# A minibinder for a Nocardia TetR family protein

The target is a TetR family transcriptional regulator C-terminal domain-containing protein from Nocardia.

Target sequence: VLDADTPALEKLRTLLWIVVDAPDADPIGCLVVNSTVELGPRDAEVAAKLRADQRYRLELLTAVIERGQRDGEIGRDKDARTLALFVIATIGGLQVAARGGADRAERAAIATTALDAL

Starting binder sequence: SIIRELSSSLSEFLRAKRSGASESDLKKIAERIIDLLEEFIEEVDDEPLSEPAKDALEAGKEFVKSGRTGSFAIHAFFFVVYLNP

Predicted starting complex, target first:
């Protein structure tokens, strides 16, 4: 159950394993959205929506990690926003790895390593 | 509450997916989540709060239509976490 009492690391684990188990999701970890979007009014609206979604997700993950740092389960030696960016980049890497033929065991190993680094 | 039911239903969906549940069984859980999202959107007549719910709803409808679970699960995850920071 994902609620306010759920530890921050469990929330992050849940997210990473959603991606491990279903890597065909729309790109959520792509940080280069502007370089891949064609110019035009409809394309500009799509790009703006993608940027807003990324900002929303980054802000939310930052808050989750800050909570984990306050609760002592995530180290305080790194900035929470940087750790959130790391999680997002890992998600993008998992999706790219799947396209490159990485099997589930290899993708799970990446996700485990990422969680261990927090 | 709707928030608790959404969180519980998402957890059920993820557990069922991991356990190899059929696409039909996953769609049944997804339809329950969709109903809860529609109820939430109707109760919250506030555009900023309803936008993530609408994104999750659209992804859920696409899952029921196409069978792609990743986008739905991710949108639902972020919405549920948004409500329970």
């Amino acid at each position: 159950v994902l609620d306010a009492d759920t530890p921050a690391l469990e929330k992050l684990r849940t997210l990473l394993w959603i991606v491990v188990d279903a890597p065909d999701a729309d790109p959520i970890g792509c940080l280069v959205v502007n370089s891949t979007v064609e110019l035009g009014p409809r394309d500009a609206e799509v790009a703006a929506k993608l940027r807003a979604d990324q900002r929303y997700r980054l802000e939310l993950l930052t808050a989750v990690i800050e909570r984990g740092q306050r609760d002592g389960e995530i180290g305080r030696d790194k900035d929470a926003r940087t750790l959130a960016l790391f999680v997002i980049a890992t998600i993008g890497g998992l999706q790219v790895a799947a396209r490159g033929g990485a099997d589930r065991a290899e993708r799970a190993a990446i996700a485990t390593t990422a969680l261990d680094a927090l | 509450s709707i928030i608790r039911e959404l969180s519980s239903s998402l957890s059920e969906f993820l557990r069922a997916k991991r356990s190899g549940a059929s696409e039909s069984d996953l769609k049944k859980i997804a339809e329950r989540i969709i109903d809860l999202l529609e109820e939430f959107i109707e109760e919250v007549d506030d555009e900023p709060l309803s936008e993530p719910a609408k994104d999750a709803l659209e992804a859920g409808k696409e899952f029921v239509k196409s069978g792609r679970t990743g986008s739905f699960a991710i949108h639902a995850f972020f919405f549920v976490v948004y409500l329970n920071p």

Every structure and effect described here is a prediction, and none rests on a binding measurement.

## Helix 4 and the target's N-terminal region

The first variant changes the binder's phenylalanine 77 to glutamine, and our calculations indicate that this strongly disfavors complex formation. In the parent, here the starting design, Phe77 projects from helix 4 against target Leu2, Lys11, Thr14, Leu15 and Ile18. The variant cannot be placed reliably on the target, which suggests that a polar amide is a poor substitute on this largely nonpolar surface.

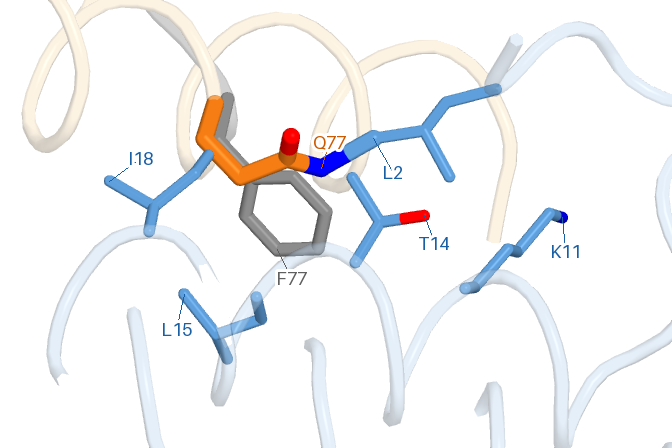
Phenylalanine 77 to glutamine near target Leu2, Lys11, Thr14, Leu15 and Ile18, with the old side chain gray, the new one orange and target residues blue. These views use one predicted model apiece and draw its polar contacts as dashes; the description keeps to bonds found in a majority of the models.

For phenylalanine 77 to leucine, the bottom line is much poorer predicted binding. Leucine still meets target Leu2, Thr14 and Leu15, but no longer reaches Lys11 or Ile18. Nonpolar character alone is evidently not enough, and the breadth of the ring probably matters.

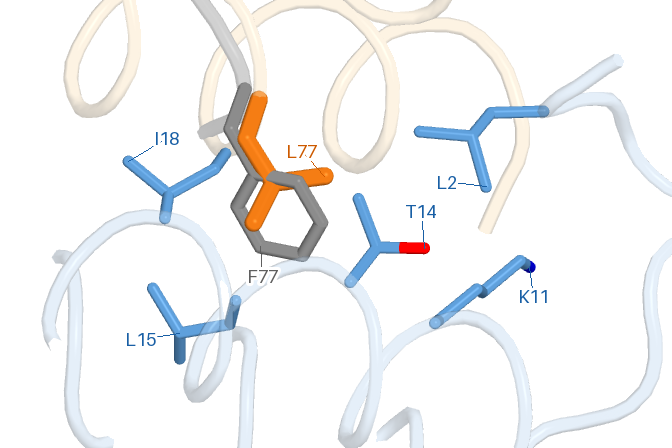
Phenylalanine 77 to leucine, with target Leu2, Lys11, Thr14, Leu15 and Ile18.

## Helix 1 beside target Ile18

Compared with the parent, a variant changing lysine 17 to arginine is predicted to bind better. Lys17, in the binder's helix 1, has no persistent partner, whereas arginine lies against target Ile18 and hydrogen-bonds to its backbone. The charge is unchanged, so the gain probably comes from the reach and hydrogen-bond donors of the guanidinium group. This variant becomes the parent.

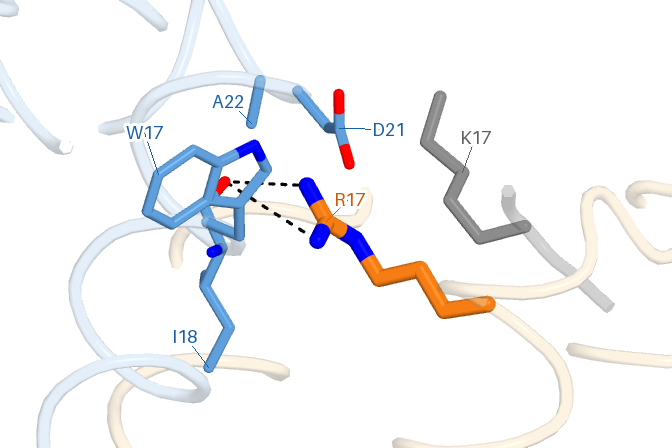
Lysine 17 to arginine, with target Trp17, Ile18, Asp21 and Ala22.

Within the binder, changing leucine 14 to isoleucine, histidine 75 to glutamate and phenylalanine 77 to isoleucine greatly decreases predicted affinity. Ile14 still touches target Ile18, and Glu75 replaces a hydrogen bond to target Arg57 with a salt bridge. However, Ile77 misses target Lys11, and binder Arg17 shifts from Ile18 to the backbone of target Asp21. The new salt bridge does not rescue the combination, although no one mutation can be blamed.

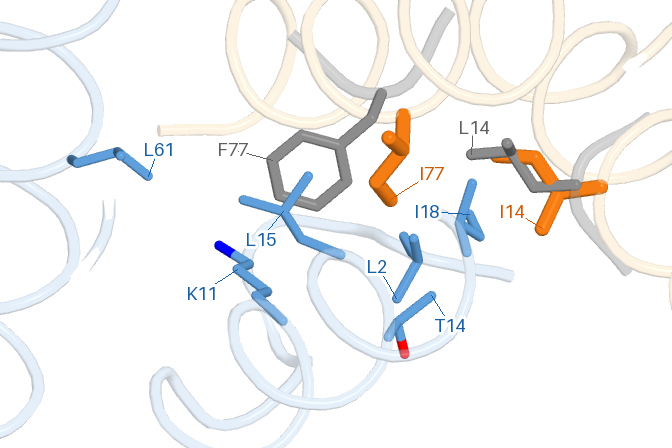
Phenylalanine 77 to isoleucine and leucine 14 to isoleucine, with target Leu2, Lys11, Thr14, Leu15, Ile18 and Leu61.

## The target's Leu60 patch and its surroundings

Calculations on phenylalanine 78 to valine indicate that it strongly disfavors complex formation. The parent's Phe78, also in helix 4, nestles among target Leu15, Ile28, Arg57, Leu60 and Leu61. Valine reaches only Tyr56 and Leu60, so it probably leaves much of this pocket empty.

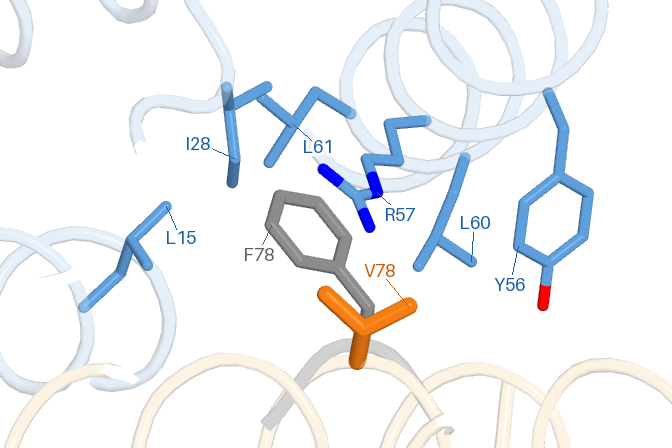
Phenylalanine 78 to valine, with target Leu15, Ile28, Tyr56, Arg57, Leu60 and Leu61.

Combining phenylalanine 77 to methionine, tyrosine 82 to leucine and asparagine 84 to histidine results in much poorer predicted binding. Leu82 keeps the tyrosine's contacts with target Tyr56 and Leu60. His84, in the terminal loop, retains target Asp3 and adds Ala4 and a backbone hydrogen bond with Lys11. Yet Met77 falls short of Lys11, binder Arg17 leaves target Ile18, and binder Phe78 loses target Ile28. Gains at the edge seem unable to offset looser central packing.

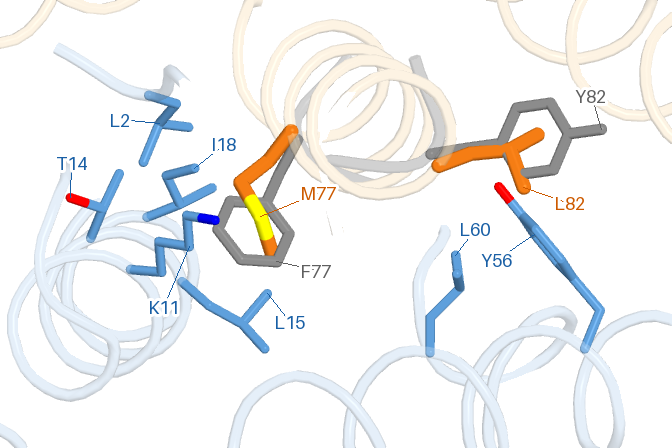
Phenylalanine 77 to methionine and tyrosine 82 to leucine, with target Leu2, Lys11, Leu15, Ile18, Tyr56 and Leu60.

A variant changing glutamate 51 to isoleucine, phenylalanine 77 to alanine and phenylalanine 78 to tryptophan is predicted to be roughly equivalent to the parent. In helix 3, Ile51 trades a salt bridge with target Lys49 for packing against Ala52 and Tyr56. Ala77 touches only target Ile18, while Trp78 retains Leu15, Arg57, Leu60 and Leu61. Binder Asp55 gains a salt bridge with target Arg57, and binder Leu14 and Arg17 lose target Ile18.

The contacts do not fully explain why so small a residue is tolerated at 77. The larger ring at 78 or the new helix 3 contacts may compensate, but neither is tested separately. The parent is retained.

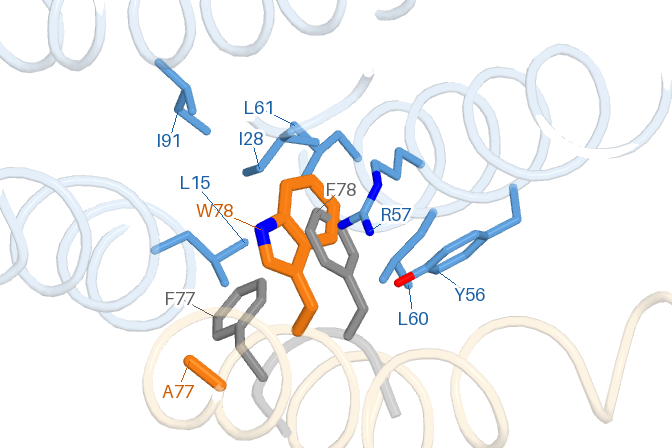
Phenylalanine 78 to tryptophan and phenylalanine 77 to alanine, with target Leu15, Ile28, Tyr56, Arg57, Leu60, Leu61 and Ile91.

Together, serine 11 to alanine, proline 52 to glycine and alanine 73 to glutamate decrease the binder's predicted affinity. Ala11 stays beside target Val1 but lacks the hydroxyl that bonds to the backbone of Leu2. Gly52 gives up the proline's contact with target Tyr56, and Glu73 brings a charge against nonpolar target Ile18, from which binder Arg17 withdraws. Any of these could contribute.

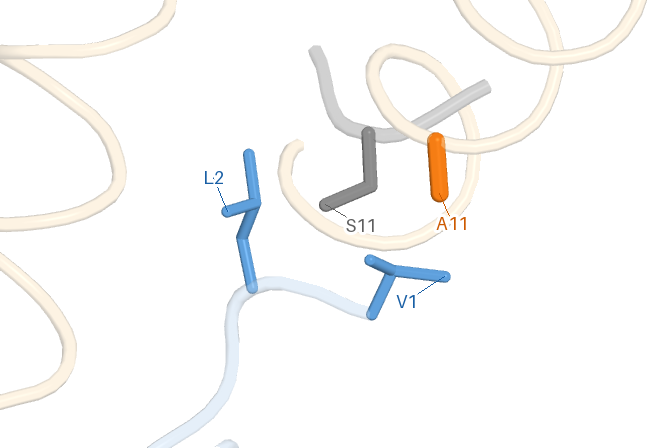
Serine 11 to alanine, with target Val1 and Leu2.

By our calculations, phenylalanine 78 to leucine strongly disfavors complex formation. Leucine keeps target Leu15, Arg57 and Leu60 and has a backbone hydrogen bond with Tyr56, but loses Ile28 and Leu61. Binder Arg17 again moves off target Ile18. Together with the valine result, this suggests that the pocket needs the bulk of a large ring.

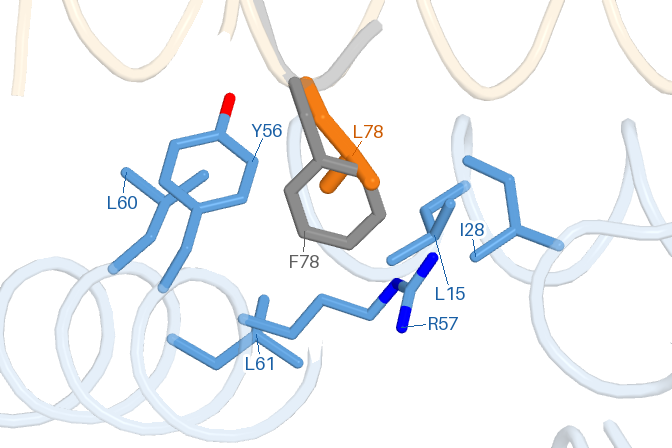
Phenylalanine 78 to leucine, with target Leu15, Ile28, Tyr56, Arg57, Leu60 and Leu61.

## Along helix 4, from the target's loop to its helices

The net result of serine 71 to arginine, isoleucine 74 to valine and phenylalanine 77 to leucine is much poorer predicted binding. Ser71 hydrogen-bonds to Asp26 in a target loop, whereas arginine only grazes Ala25 and Asp26. Val74 meets target Asp26 instead of Ile28, and Leu77 again misses target Lys11 and Ile18. Since Leu77 is very costly alone, this variant says little about the other mutations.

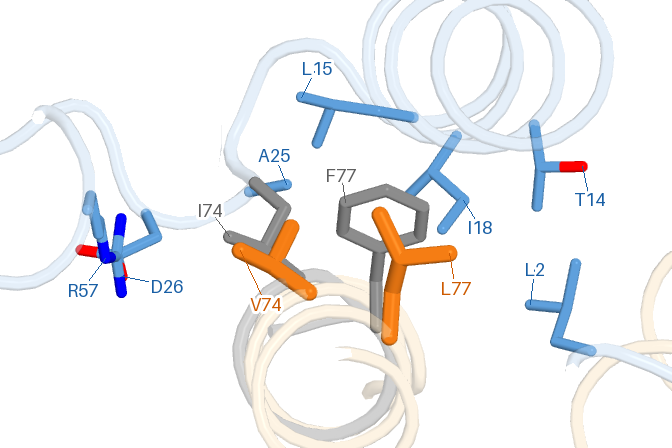
Phenylalanine 77 to leucine and isoleucine 74 to valine, with target Leu2, Leu15, Ile18, Ala25, Asp26 and Arg57.

Set against the parent, isoleucine 74 to aspartate is predicted to bind far worse. Aspartate forms a salt bridge with target Arg57, but both it and binder Phe78 lose contact with target Ile28, and binder Ser71 loses its bond to target Asp26. Stripping water from a carboxylate in partly nonpolar surroundings probably costs more than the ion pair returns.

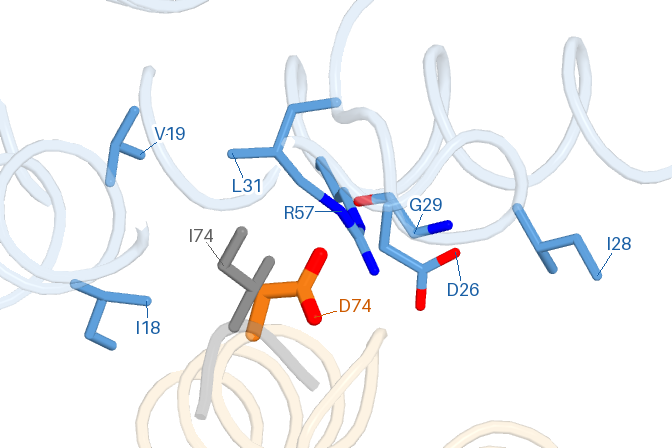
Isoleucine 74 to aspartate, with target Ile18, Val19, Asp26, Ile28, Leu31 and Arg57.

Changing arginine 15 to proline, glutamate 51 to glutamine and phenylalanine 77 to leucine sharply lowers the binder's predicted affinity. No dependable bound arrangement emerges. Arg15 only brushes target Val1 in the parent, but proline may disrupt helix 1. Glutamine cannot reproduce the salt bridge from Glu51 to target Lys49, and Leu77 is already a known liability.

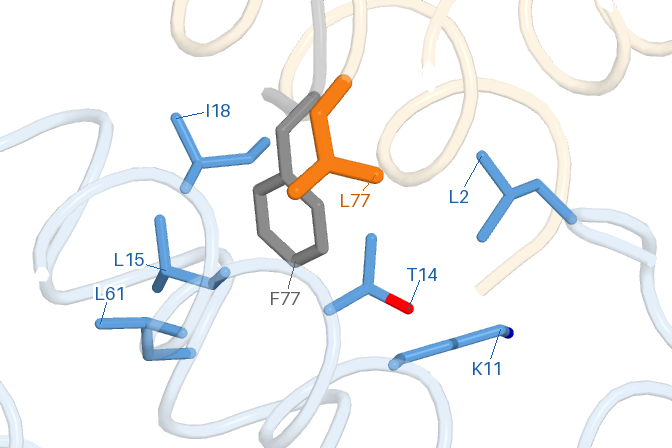
Phenylalanine 77 to leucine, with target Leu2, Lys11, Thr14, Leu15, Ile18 and Leu61.

Our calculations indicate that glycine 70 to threonine, isoleucine 74 to valine and tyrosine 82 to aspartate together favor complex formation. Near the start of helix 4, Gly70 only skims the target, whereas threonine rests against its Ala22. Val74 gives up target Ile28 for light contact with Ile18, Leu31 and Arg57. At the far end of the helix, Asp82 preserves the contacts with target Tyr56 and Leu60 and adds a hydrogen bond to Tyr56.

Binder Ser71 loses its bond to target Asp26 and binder Phe78 loses target Ile28, so neither contact appears essential. The new packing and hydrogen bond are plausible sources of the gain, but the credit belongs to the set. All three mutations pass into the new parent.

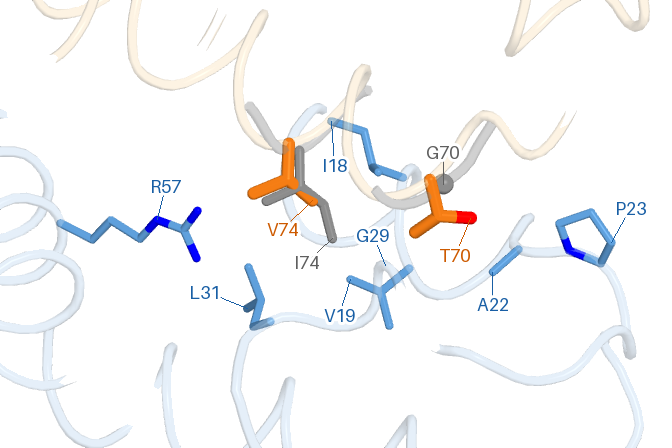
Glycine 70 to threonine and isoleucine 74 to valine, with target Ile18, Val19, Ala22, Pro23, Leu31 and Arg57.

## Helices 1 and 4 around target Trp17 and Ile18

With arginine 18 to leucine, phenylalanine 77 to histidine and phenylalanine 78 to histidine, the bottom line is much poorer predicted binding. The variant finds no trustworthy position on the target. In the parent, Arg18 lies against target Trp17 and the phenylalanines cover the leucine-rich surface. Histidine is aromatic but smaller and more polar, so it probably suits that surface badly, though the mutation at 18 may also contribute.

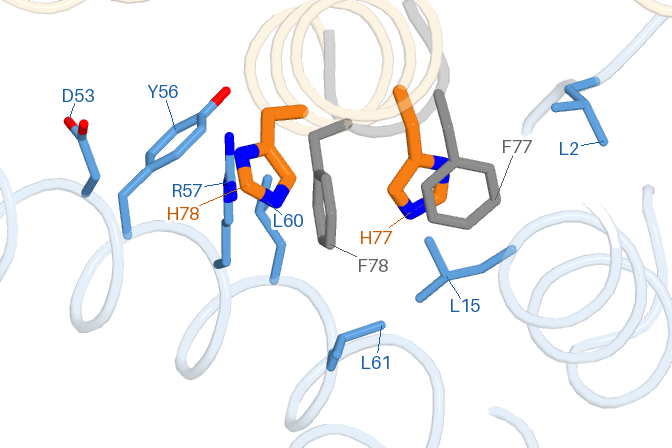
Phenylalanines 77 and 78 to histidine, overlaid on the parent's pose, with target Leu2, Leu15, Tyr56, Arg57, Leu60 and Leu61.

Relative to the parent, arginine 17 to glutamate is computed to bind far worse. The packing and backbone hydrogen bond at target Ile18 disappear, and glutamate finds no lasting partner. It cannot donate a hydrogen bond to a backbone carbonyl, and nearby target Asp21 may repel it.

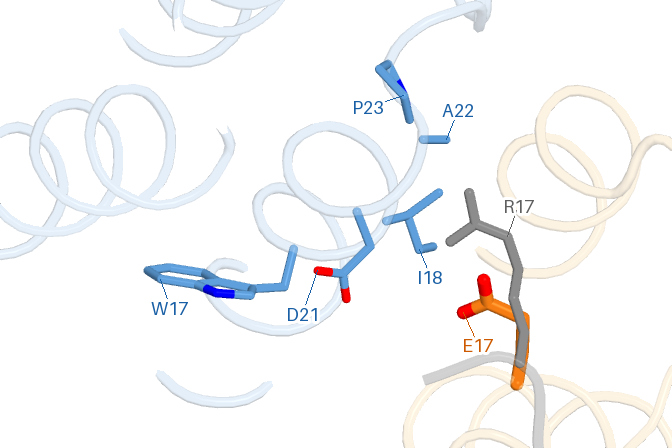
Arginine 17 to glutamate, with target Trp17, Ile18, Asp21, Ala22 and Pro23.

Within the binder, serine 11 to isoleucine, aspartate 55 to isoleucine and phenylalanine 77 to leucine greatly decrease predicted affinity. Ile11 touches target Leu2 but cannot hydrogen-bond to its backbone. Ile55 removes a possible repulsion from target Asp53, along with the salt bridge to Lys49. Leu77 reaches target Ile18 this time but still misses Lys11. Extra nonpolar contacts from binder Val74 and Val81 do not make up the difference.

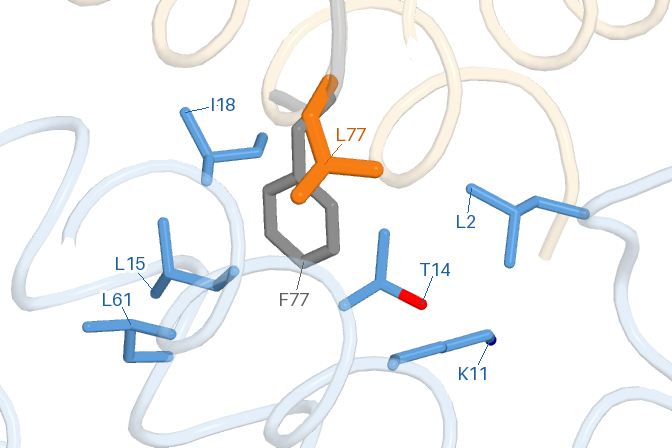
Phenylalanine 77 to leucine, with target Leu2, Lys11, Thr14, Leu15, Ile18 and Leu61.

The calculations show leucine 14 to isoleucine, arginine 17 to lysine and phenylalanine 77 to tyrosine strongly disfavoring complex formation. Tyr77 keeps every partner of the phenylalanine and adds a hydrogen bond to the backbone of target Lys11, while Ile14 remains on target Ile18. Lys17 leaves Ile18 and only grazes target Asp21, and binder Ser11 loses its bond to target Leu2. Reversing the earlier gain at 17 probably explains part of the decline, so tyrosine cannot be judged separately.

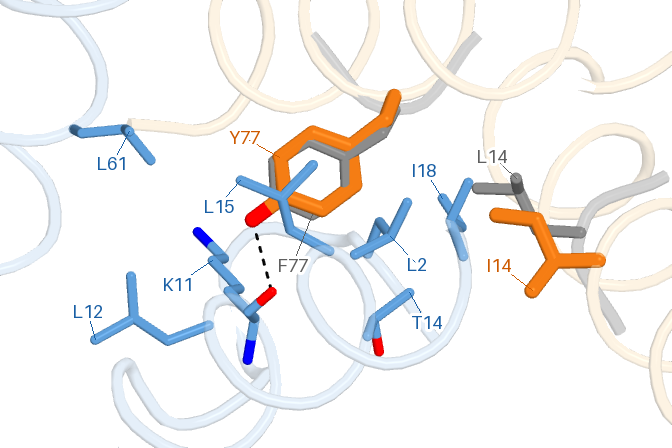
Phenylalanine 77 to tyrosine and leucine 14 to isoleucine, with target Leu2, Lys11, Leu12, Thr14, Leu15 and Ile18.

For leucine 14 to asparagine, the outcome is much poorer predicted binding. Asparagine still touches target Ile18, but binder Arg17 no longer rests against that residue, and binder Ser11 loses its bond to target Leu2. A polar amide probably makes a poor neighbor for isoleucine and may unsettle helix 1.

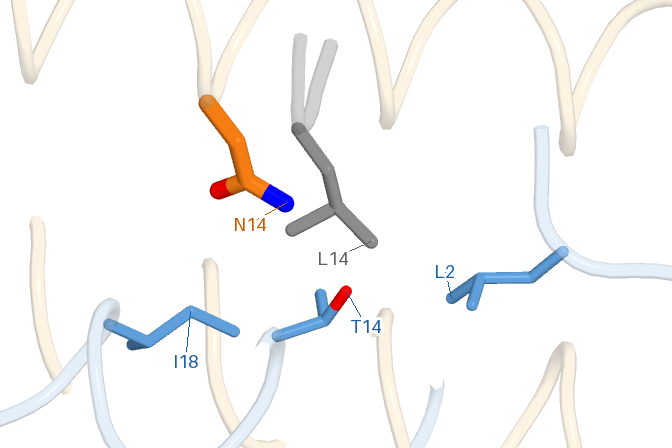
Leucine 14 to asparagine, with target Leu2, Thr14 and Ile18.

Beside the parent, a variant changing arginine 17 to isoleucine, valine 74 to tryptophan and phenylalanine 77 to serine is predicted to bind far worse. Trp74 extends to target Ile28, Arg57 and Ile91. However, Ile17 exchanges the packing and hydrogen bond at target Ile18 for contact with Asp21, and Ser77 makes only glancing contact with target Leu2, Leu15 and Ile18. Added bulk at 74 apparently cannot offset these losses.

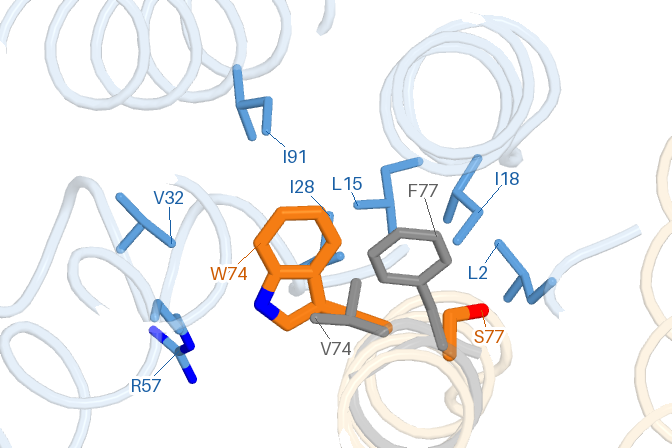
Phenylalanine 77 to serine and valine 74 to tryptophan, with target Leu2, Leu15, Ile18, Ile28, Val32, Arg57 and Ile91.

## The complete interface

The best design carries lysine 17 to arginine, glycine 70 to threonine, isoleucine 74 to valine and tyrosine 82 to aspartate. It is predicted to bind far better than the starting design, and its interface is modelled with confidence.

Final binder sequence: SIIRELSSSLSEFLRARRSGASESDLKKIAERIIDLLEEFIEEVDDEPLSEPAKDALEAGKEFVKSGRTTSFAVHAFFFVVDLNP

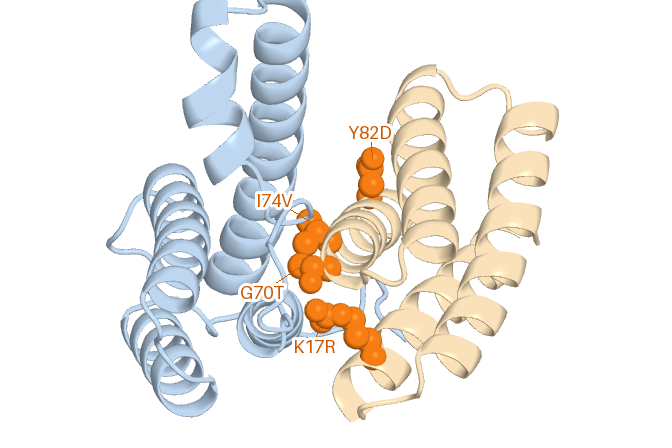
The final complex, with the target pale blue, the binder pale orange and the side chains that differ from the start shown as orange spheres.

The predictions favor large, nonpolar aromatic side chains at the center of helix 4. Binder Phe77 spans the target surface from Leu2 to Ile18, and binder Phe78 sits among target Leu15, Arg57, Leu60 and Leu61. Smaller or more polar replacements fare badly, except that Ala77 breaks even in the company of Trp78 and Ile51.

In helix 1, the predictions favor nonpolar Leu14 against target Ile18 and Arg17 bonded to that residue's backbone. At the margins, the best design keeps binder Ser11 bonded to target Leu2, Pro52 against target Tyr56 and Asp55 paired with target Lys49. Its Thr70, Val74 and Asp82 are supported only as a group.

The predictions argue against an acidic residue at binder position 17 or 74, a polar amide at 14 or 77, and shrinking either phenylalanine without compensation. A new salt bridge or hydrogen bond is most promising when it leaves the central nonpolar packing intact.